The target is a histidine kinase from Bacillaceae, possibly a single domain of it: MEQRLEELREQLAPLCRSKAEEMALWGYDQVDPDLIWKVAAEDVRKKRTLKIHQVANAILSMKPNRLMDYLMKEMYRKK

The starting binder is a nanobody, numbered sequentially along its chain: QVQLVESGGGLVQAGASLRLSCAASGSISSNSIFAMGWYRQAPGKQRELVAAIFSIGGITNYADSVKGRFTISRDRAKNMVYLQMNSLKPEDTAVYYCNFYYIRGGDLESSWGQGTQVTVSS

The predicted pose of the binder on its target:
């Protein structure tokens, strides 16, 4: 799973950059493409078999409120 | 390595105001910071999130106990975050810590400062 995710990360990096640019219209700071990847990878880790289209769809469908939910969760975990 | 320095604490009477500041030193890009927060810890209690500001939309979140009294803000160019605390109560007495959340080398990281003491007397 993790080795497959690393391979897909390289292939999907341009998509993460494109998504980050799309997100820039929504925020004060530009969203780091590495954050896009980290959230998308978390969303697909539950699957038994990973296909590139599954990860690409997670990136393409990602909305700012999903990033907010992820970040809020992380901030409460840092107690 | 990122180091955070809190300042602006002190001893004040109930009803007073204080402004806390937090500065980041070290190598960190402002574009890699996705959230910053203020936490507080009173003696014998767990550290709690007081206020957060997110890179996405500049969205803020506050603990219920401080809503309407505290305001978080940031200076992105200087990697600074502030907490304006108005109408202070004895219950606000605590050590206040800032925290920055950022991406470094593909990993999600955070750093804590030493804290600044706020004491509110009745």
């Amino acid at each position: 799973m993790e080795q497959r995710l690393e391979e897909l990360r390289e292939q999907l990096a341009p998509l993460c950059r494109s998504k980050a640019e799309e997100m820039a219209l929504w925020g004060y700071d530009q969203v780091d493409p590495d954050l896009i990847w980290k959230v998308a990878a978390e969303d697909v880790r539950k699957k038994r078999t990973l296909k590139i289209h599954q990860v690409a769809n997670a990136i393409l469908s990602m909305k700012p409120n999903r990033l907010m939910d992820y970040l809020m969760k992380e901030m409460y975990r840092k107690k | 390595q990122v180091q955070l320095v809190e300042s602006g604490g002190g001893l004040v009477q109930a009803g007073a105001s204080l402004r806390l500041s937090c500065a980041a030193s070290g190598s960190i890009s402002s574009n890699s910071i996705f959230a910053m927060g203020w936490y507080r810890q009173a003696p014998g209690k767990q550290r709690e999130l007081v206020a957060a500001i997110f890179s996405i939309g500049g969205i803020t979140n506050y603990a219920d106990s401080v809503k309407g009294r505290f305001t978080i803000s940031r200076d992105r160019a200087k990697n600074m975050v502030y907490l304006q605390m108005n109408s202070l109560k004895p219950e606000d007495t605590a050590v206040y810590y800032c925290n920055f959340y950022y991406i470094r080398g593909g990993d999600l990281e955070s750093s804590w400062g030493q804290g600044t003491q706020v004491t509110v007397s009745s």

All structures and binding effects here are computed rather than measured, and may be mistaken.

## Round 1

How does p.Asn61Ile rate as a change to binding? Neutral, most likely. Neither the starting design nor this CDR2 variant settles into a reliable pose, so there are no contacts to compare. The starting design remains the reference, the best design so far.

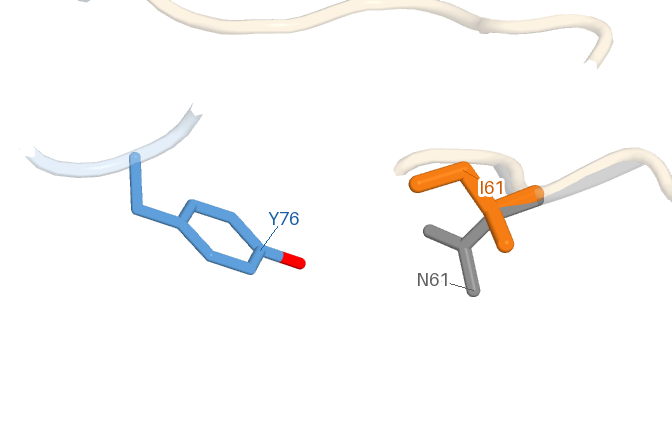
The p.Asn61Ile swap near target Tyr76, with the old binder laid onto the new pose; in close-ups, old side chains are gray, new ones orange and target residues blue. Dashes in these pictures mark polar contacts in a single prediction; the text follows the consensus of the predictions, so the two can differ.

## Round 2

Is p.Asn31His/p.Ser110Asp any cause for worry? No, it should enhance binding, and it becomes the reference. A credible pose emerges, with the binder's Asp110 in CDR3 forming a salt bridge to target Lys78, while His31 in CDR1 grazes target Gln30. The charge pair is a plausible anchor, though neither swap is tested alone.

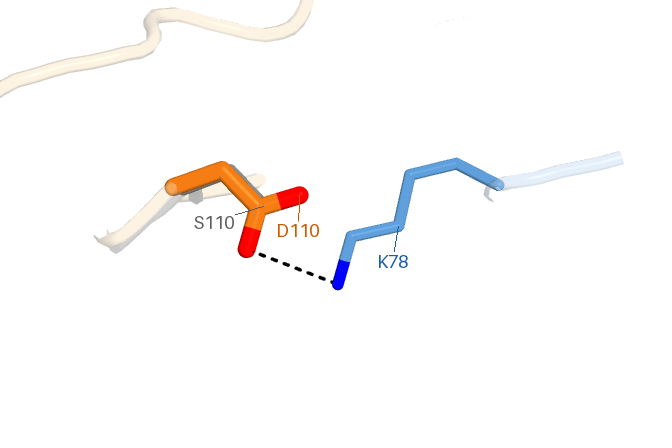
The p.Ser110Asp swap with target Lys78.

## Round 3

Gain, loss or no change from p.His31Asn/p.Asn61Val? A predicted loss, so both swaps are dropped. In the reference, the binder's His31 brushes target Gln30 and its Asn61 rests on target Met72. The variant has no dependable pose even with Asp110 retained, which suggests that the aspartate cannot secure the interface by itself.

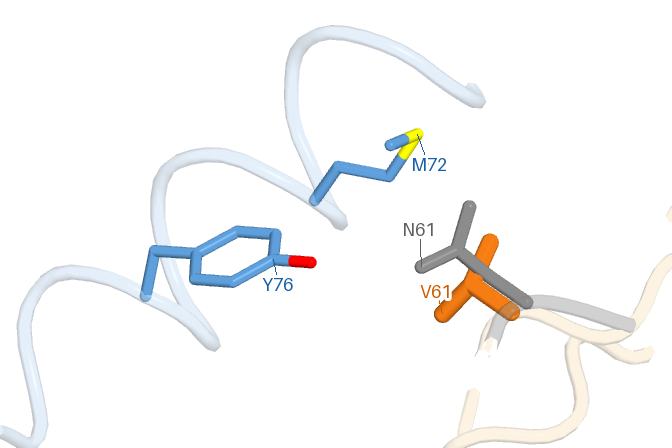
The p.Asn61Val swap with target Met72 and Tyr76.

## Round 4

Does p.Gly57Lys make the binder stickier? No, it is modelled as about equally sticky. Gly57 in CDR2 only skims target Tyr28, whereas lysine lies against both Gly27 and Tyr28 of that target loop. The added contact brings no evident benefit, and the reference keeps glycine.

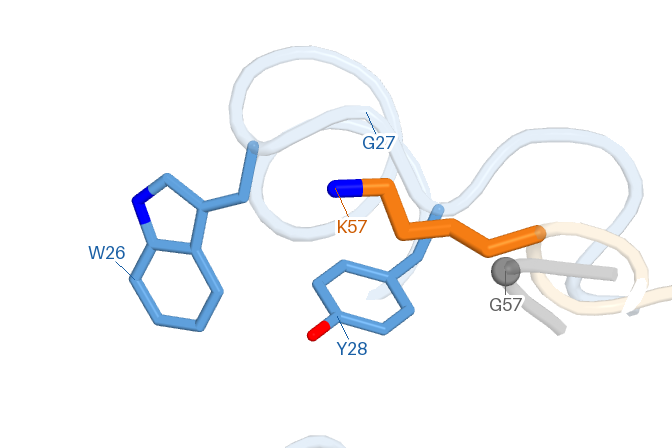
The p.Gly57Lys swap with target Trp26, Gly27 and Tyr28.

## Round 5

Where does p.Phe34Leu/p.Phe54Tyr land relative to the reference? Far above it in the prediction, and both swaps carry forward. In CDR1, the smaller Leu34 keeps target Leu35 and Leu71 but lets go of Asp32. In CDR2, Tyr54 adds Met68 to the target's Leu71, Met72 and Met75, a hydrophobic helical patch well suited to an aromatic ring.

Elsewhere, the binder's Tyr101 gains packing on target Leu71 and a hydrogen bond to Glu74, and its Asn99 reaches target Lys78. Binder Ala52 and Asn61 lose their methionine contacts. The whole interface seems to settle differently.

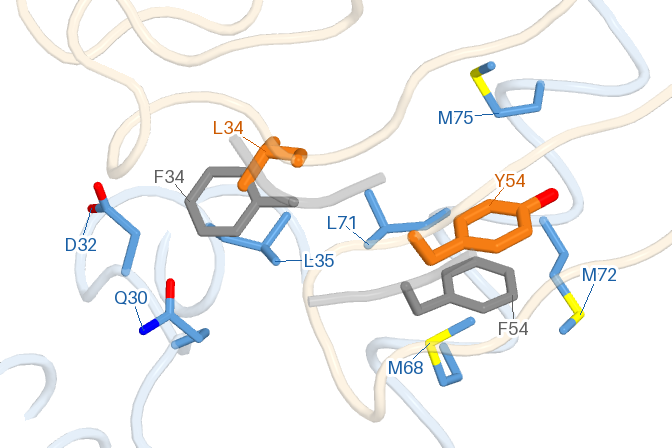
The p.Phe34Leu/p.Phe54Tyr swaps with target Asp32, Leu35, Met68, Leu71, Met72 and Met75.

## Round 6

Is binding enhanced by p.Tyr54Phe? No, it is predicted to be greatly diminished, so Tyr54 stays. Phenylalanine touches the same four target residues, but the surrounding gains unravel. Binder Asn99 leaves target Lys78, and binder Tyr101 leaves target Leu71 and shifts its hydrogen bond to the backbone of Glu74. This lone swap shows that the hydroxyl matters in this setting, perhaps by influencing how the binder sits.

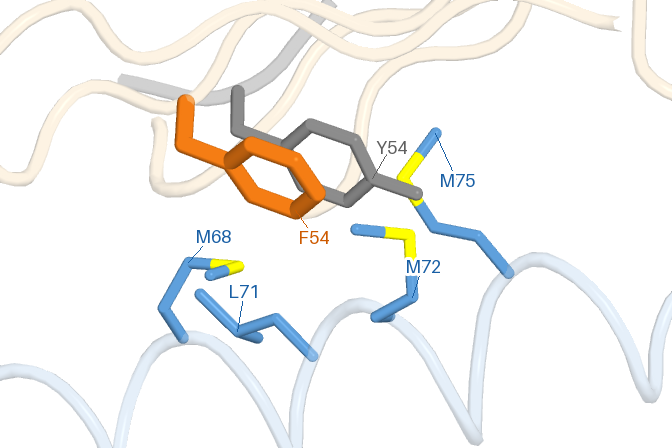
The p.Tyr54Phe swap with target Met68, Leu71, Met72 and Met75.

## Round 7

What is the verdict on p.Ala35Leu/p.Leu108Trp? Very harmful, most likely, and the reference stands. The binder's Ala35 in CDR1 normally sits against target Met75, and its Leu108 in CDR3 against target Lys38 and Tyr70. With both enlarged, no convincing pose remains. Crowding is a reasonable guess, but either swap could be responsible.

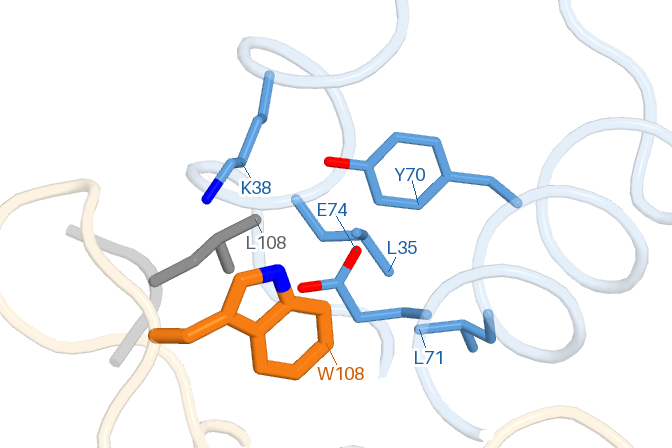
The p.Leu108Trp swap with target Leu35, Lys38, Tyr70, Leu71 and Glu74.

## Round 8

Should p.Tyr54Trp/p.Ile59Leu raise concern? Yes, binding is predicted to worsen sharply, and neither swap is kept. The binder's Tyr54 and Ile59, both in CDR2, share target Met68 in the reference, but the variant cannot be placed with confidence. A larger ring or a differently branched neighbour may fit this patch poorly, despite being hydrophobic.

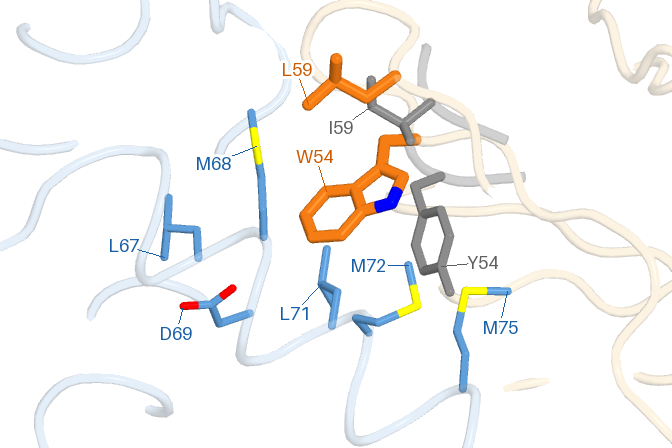
The p.Tyr54Trp/p.Ile59Leu swaps with target Met68, Leu71, Met72 and Met75.

## Round 9

Does p.Ile56Tyr bring a gain, a loss or no change? A computed gain, making this the new reference. Isoleucine at this CDR2 position contacts target Tyr28, Val31, Leu67, Met68 and Leu71. Tyrosine gives up Leu67 and Met68, keeps the others and reaches Leu35. Its broad ring probably fits better between the target's loop and helices.

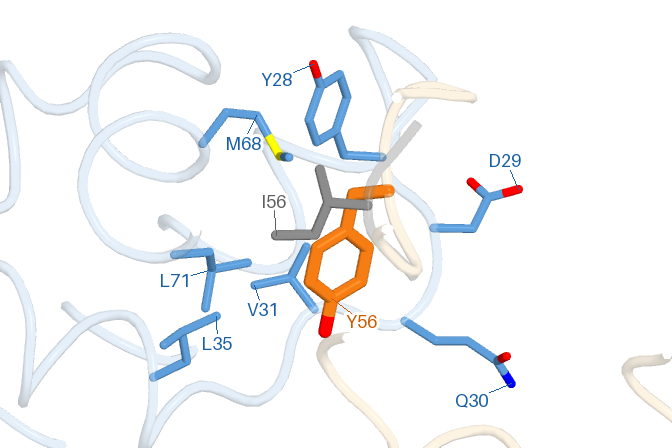
The p.Ile56Tyr swap with target Tyr28, Val31, Leu35, Met68 and Leu71.

## Round 10

Is the binder stickier with p.His31Asn/p.Gly57Lys? No, it is expected to be much less sticky, and the reference holds. Binder Asn31 meets target Gln30 more fully than histidine does, while Lys57 trades glycine's light touch on target Tyr28 for one on Trp26. Next door, binder Tyr56 slips off target Val31 and Leu71 and onto Pro64. That displacement may explain the loss.

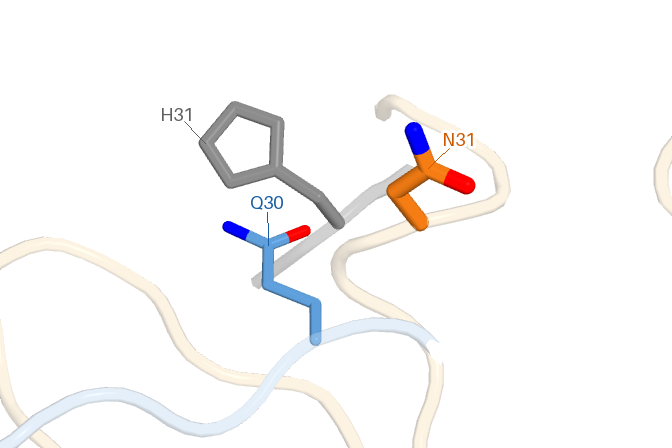
The p.His31Asn swap with target Gln30.

## Round 11

Where does p.Tyr54Phe/p.Tyr101Leu fall against the reference? On par in the prediction, so both tyrosines stay. Binder Phe54 retains all four hydrophobic partners. Leu101 in CDR3 keeps target Met75 and Lys78 but loses Leu71 and Glu74, hydrogen bond included, while binder Leu108 picks up Glu74.

The contacts do not explain why p.Tyr54Phe is tolerated now. Its cost apparently depends on context, since positions 56 and 101 both differ from round 6.

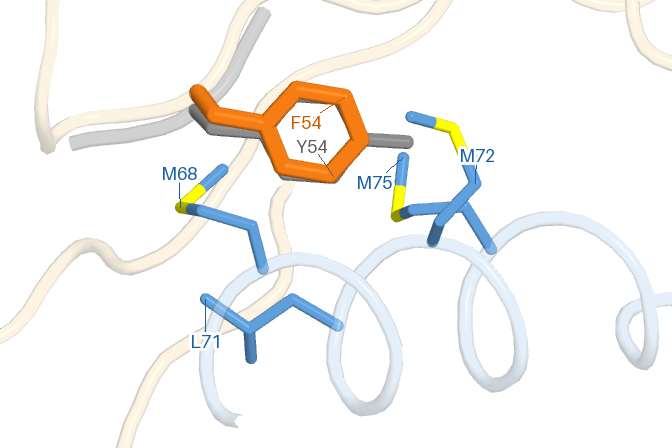
The p.Tyr54Phe swap with target Met68, Leu71, Met72 and Met75.

## Round 12

Does p.Gly57Lys enhance binding in the current reference? No, modelled binding is greatly diminished, and glycine stays. Lysine leans on target Tyr28, which glycine merely brushes, so the contacts offer no clear cause. Yet this swap is neutral in round 4, before Leu34, Tyr54 and Tyr56 enter the binder. The loop may now need glycine's backbone freedom to seat its tyrosines.

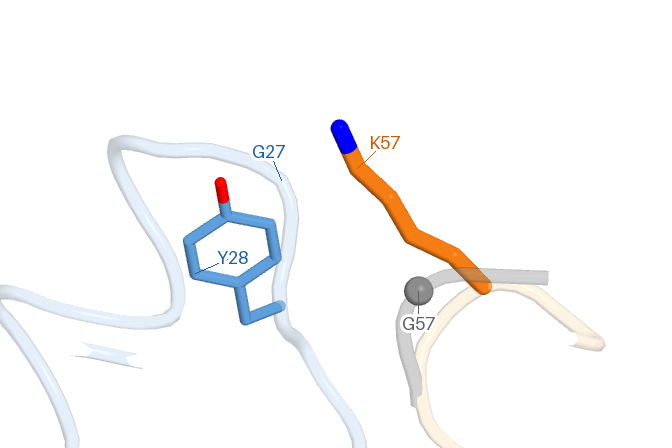
The p.Gly57Lys swap with target Gly27 and Tyr28.

## Round 13

How does p.Gly57Lys/p.Asn61Ile rate for binding? Very harmful, most likely, leaving the reference unchanged. The binder's Gly57 and Asn61 have only glancing contacts, with target Tyr28 and Met72 respectively, yet the variant has no trustworthy pose. Lys57 alone is already costly, so the most to be said of Ile61 is that it offers no rescue.

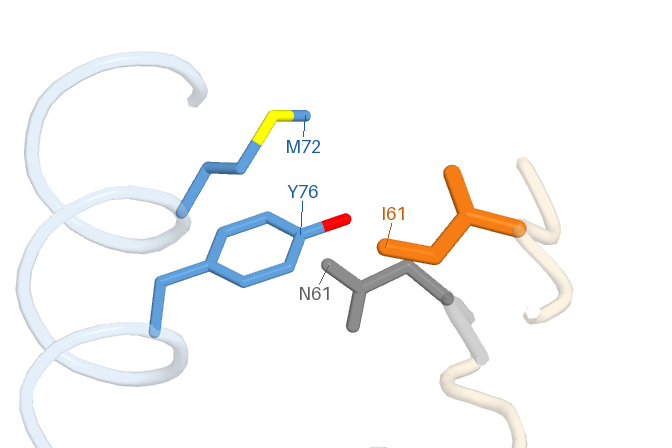
The p.Asn61Ile swap with target Met72 and Tyr76.

## Round 14

Is there reason to worry about p.Tyr54His/p.Tyr56Asn? Yes, binding is predicted to fall steeply, and both swaps are discarded. Together the two binder tyrosines cover target Tyr28, Val31, Leu35, Met68, Leu71, Met72 and Met75. Smaller, more polar side chains probably cover this oily surface poorly, and no reliable pose is found.

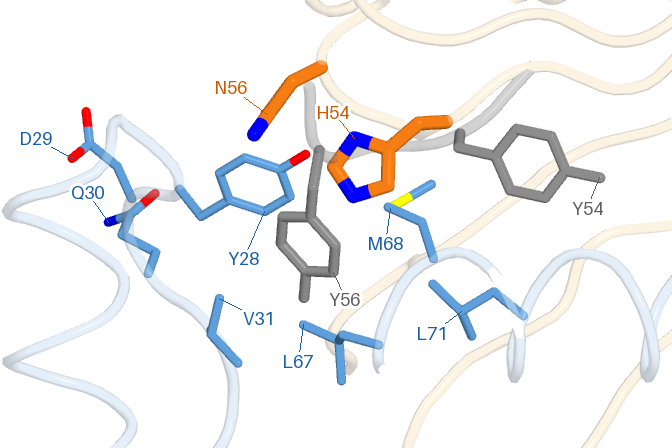
The p.Tyr54His/p.Tyr56Asn swaps with target Tyr28, Val31, Met68 and Leu71, the variant laid onto the earlier design's pose.

## Round 15

Gain, loss or no change from p.Tyr56Phe/p.Asp110Ser? A large predicted loss, so the reference stays. Binder Phe56 leaves target Leu35 for Leu67 and Met68, recreating isoleucine's earlier contacts. Ser110 forfeits the salt bridge, and binder Tyr39 and Asn99 also lose hold of target Lys78. Asp110 may organise that cluster, though the missing hydroxyl at position 56 could share the blame.

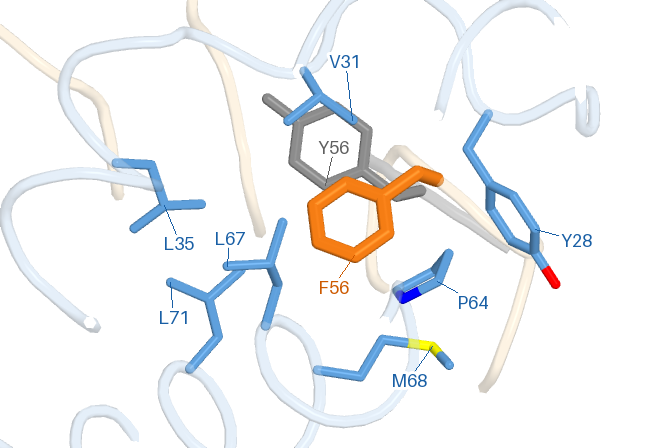
The p.Tyr56Phe swap with target Tyr28, Val31, Leu35, Leu67, Met68 and Leu71.

## Round 16

Does p.Gly57Val/p.Asp110Glu make for a stickier binder? No, a less sticky one by prediction, and it is set aside. Binder Val57 presses more fully on target Tyr28 than glycine does, and Glu110 preserves the salt bridge to target Lys78. Binder His31 closes on target Gln30, but Tyr101 loses target Met75. A stiffer loop or a longer acid could be at fault; the pair cannot tell us which.

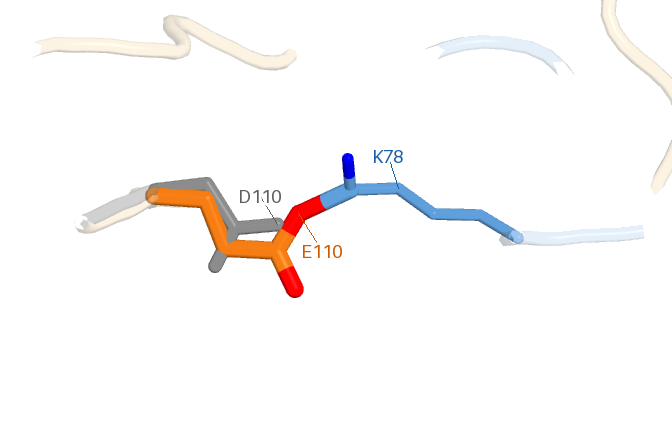
The p.Asp110Glu swap with target Lys78.

## Round 17

Where does p.Asn61Gly/p.Ile103Asn land relative to the reference? Above it, as computed, and both swaps are kept. Binder Gly61 gives up a faint contact with target Met72. In CDR3, Ile103 lies against target Asp32, Asp34 and Leu35, whereas asparagine releases Leu35 and hydrogen-bonds to both aspartates. A polar amide plausibly suits these acids better, although its effect is not separated from glycine's.

The variant comes out ahead despite losing the salt bridge from binder Asp107 to target Lys38. Binder Tyr56 also gains target Leu67, and binder Leu108 exchanges target Tyr70 for Leu35.

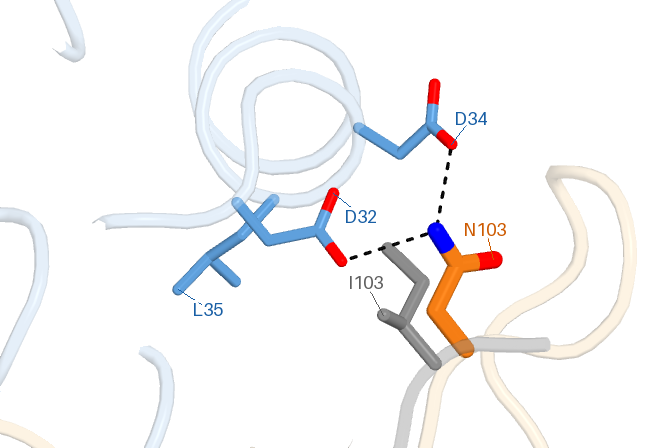
The p.Ile103Asn swap with target Asp32, Asp34 and Leu35.

## What the target wants

The round 17 design is the best overall, with a confidently modelled interface and far better predicted binding than the start. It carries p.Asn31His/p.Phe34Leu/p.Phe54Tyr/p.Ile56Tyr/p.Asn61Gly/p.Ile103Asn/p.Ser110Asp.

Final sequence: QVQLVESGGGLVQAGASLRLSCAASGSISSHSILAMGWYRQAPGKQRELVAAIYSYGGITGYADSVKGRFTISRDRAKNMVYLQMNSLKPEDTAVYYCNFYYNRGGDLEDSWGQGTQVTVSS

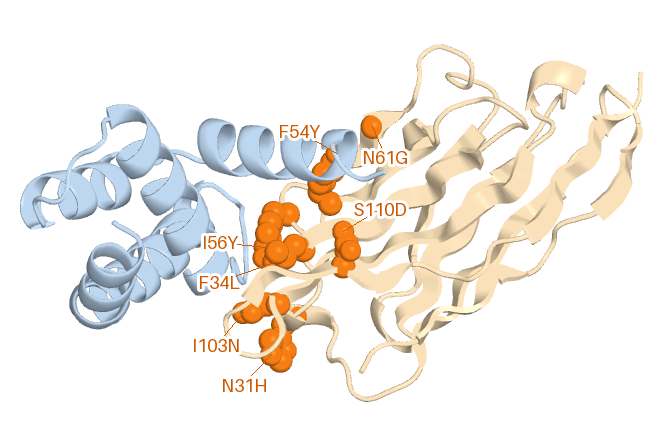
The whole final complex, with the target pale blue, the binder pale orange and side chains that differ from the start as orange spheres.

The predictions favor aromatic cover for the target's hydrophobic centre. Binder Tyr54 spans target Met68, Leu71, Met72 and Met75, while binder Tyr56 reaches from target Tyr28 and Val31 to Leu35, Leu67 and Leu71 and hydrogen-bonds to the backbone of Asp32. The binder's Leu34, Ala35, Ile59, Tyr101 and Leu108 add packing around them, as does framework Leu49.

At the charged edges, they favor matching polar partners: a hydrogen-bond donor such as binder Asn103 for target Asp32 and Asp34, and a short acid, binder Asp110, for target Lys78. The binder's Tyr39, Asn99, Tyr101 and Trp112 also gather around that lysine.

They favor keeping glycine at binder position 57 once the tyrosines are in place. On the evidence of paired swaps, they also argue against extra bulk at 35 and 108, tryptophan at 54 with leucine at 59, and small polar residues at 54 and 56. Even dropping the hydroxyl of Tyr54 is risky, as its predicted cost depends on the rest of the binder.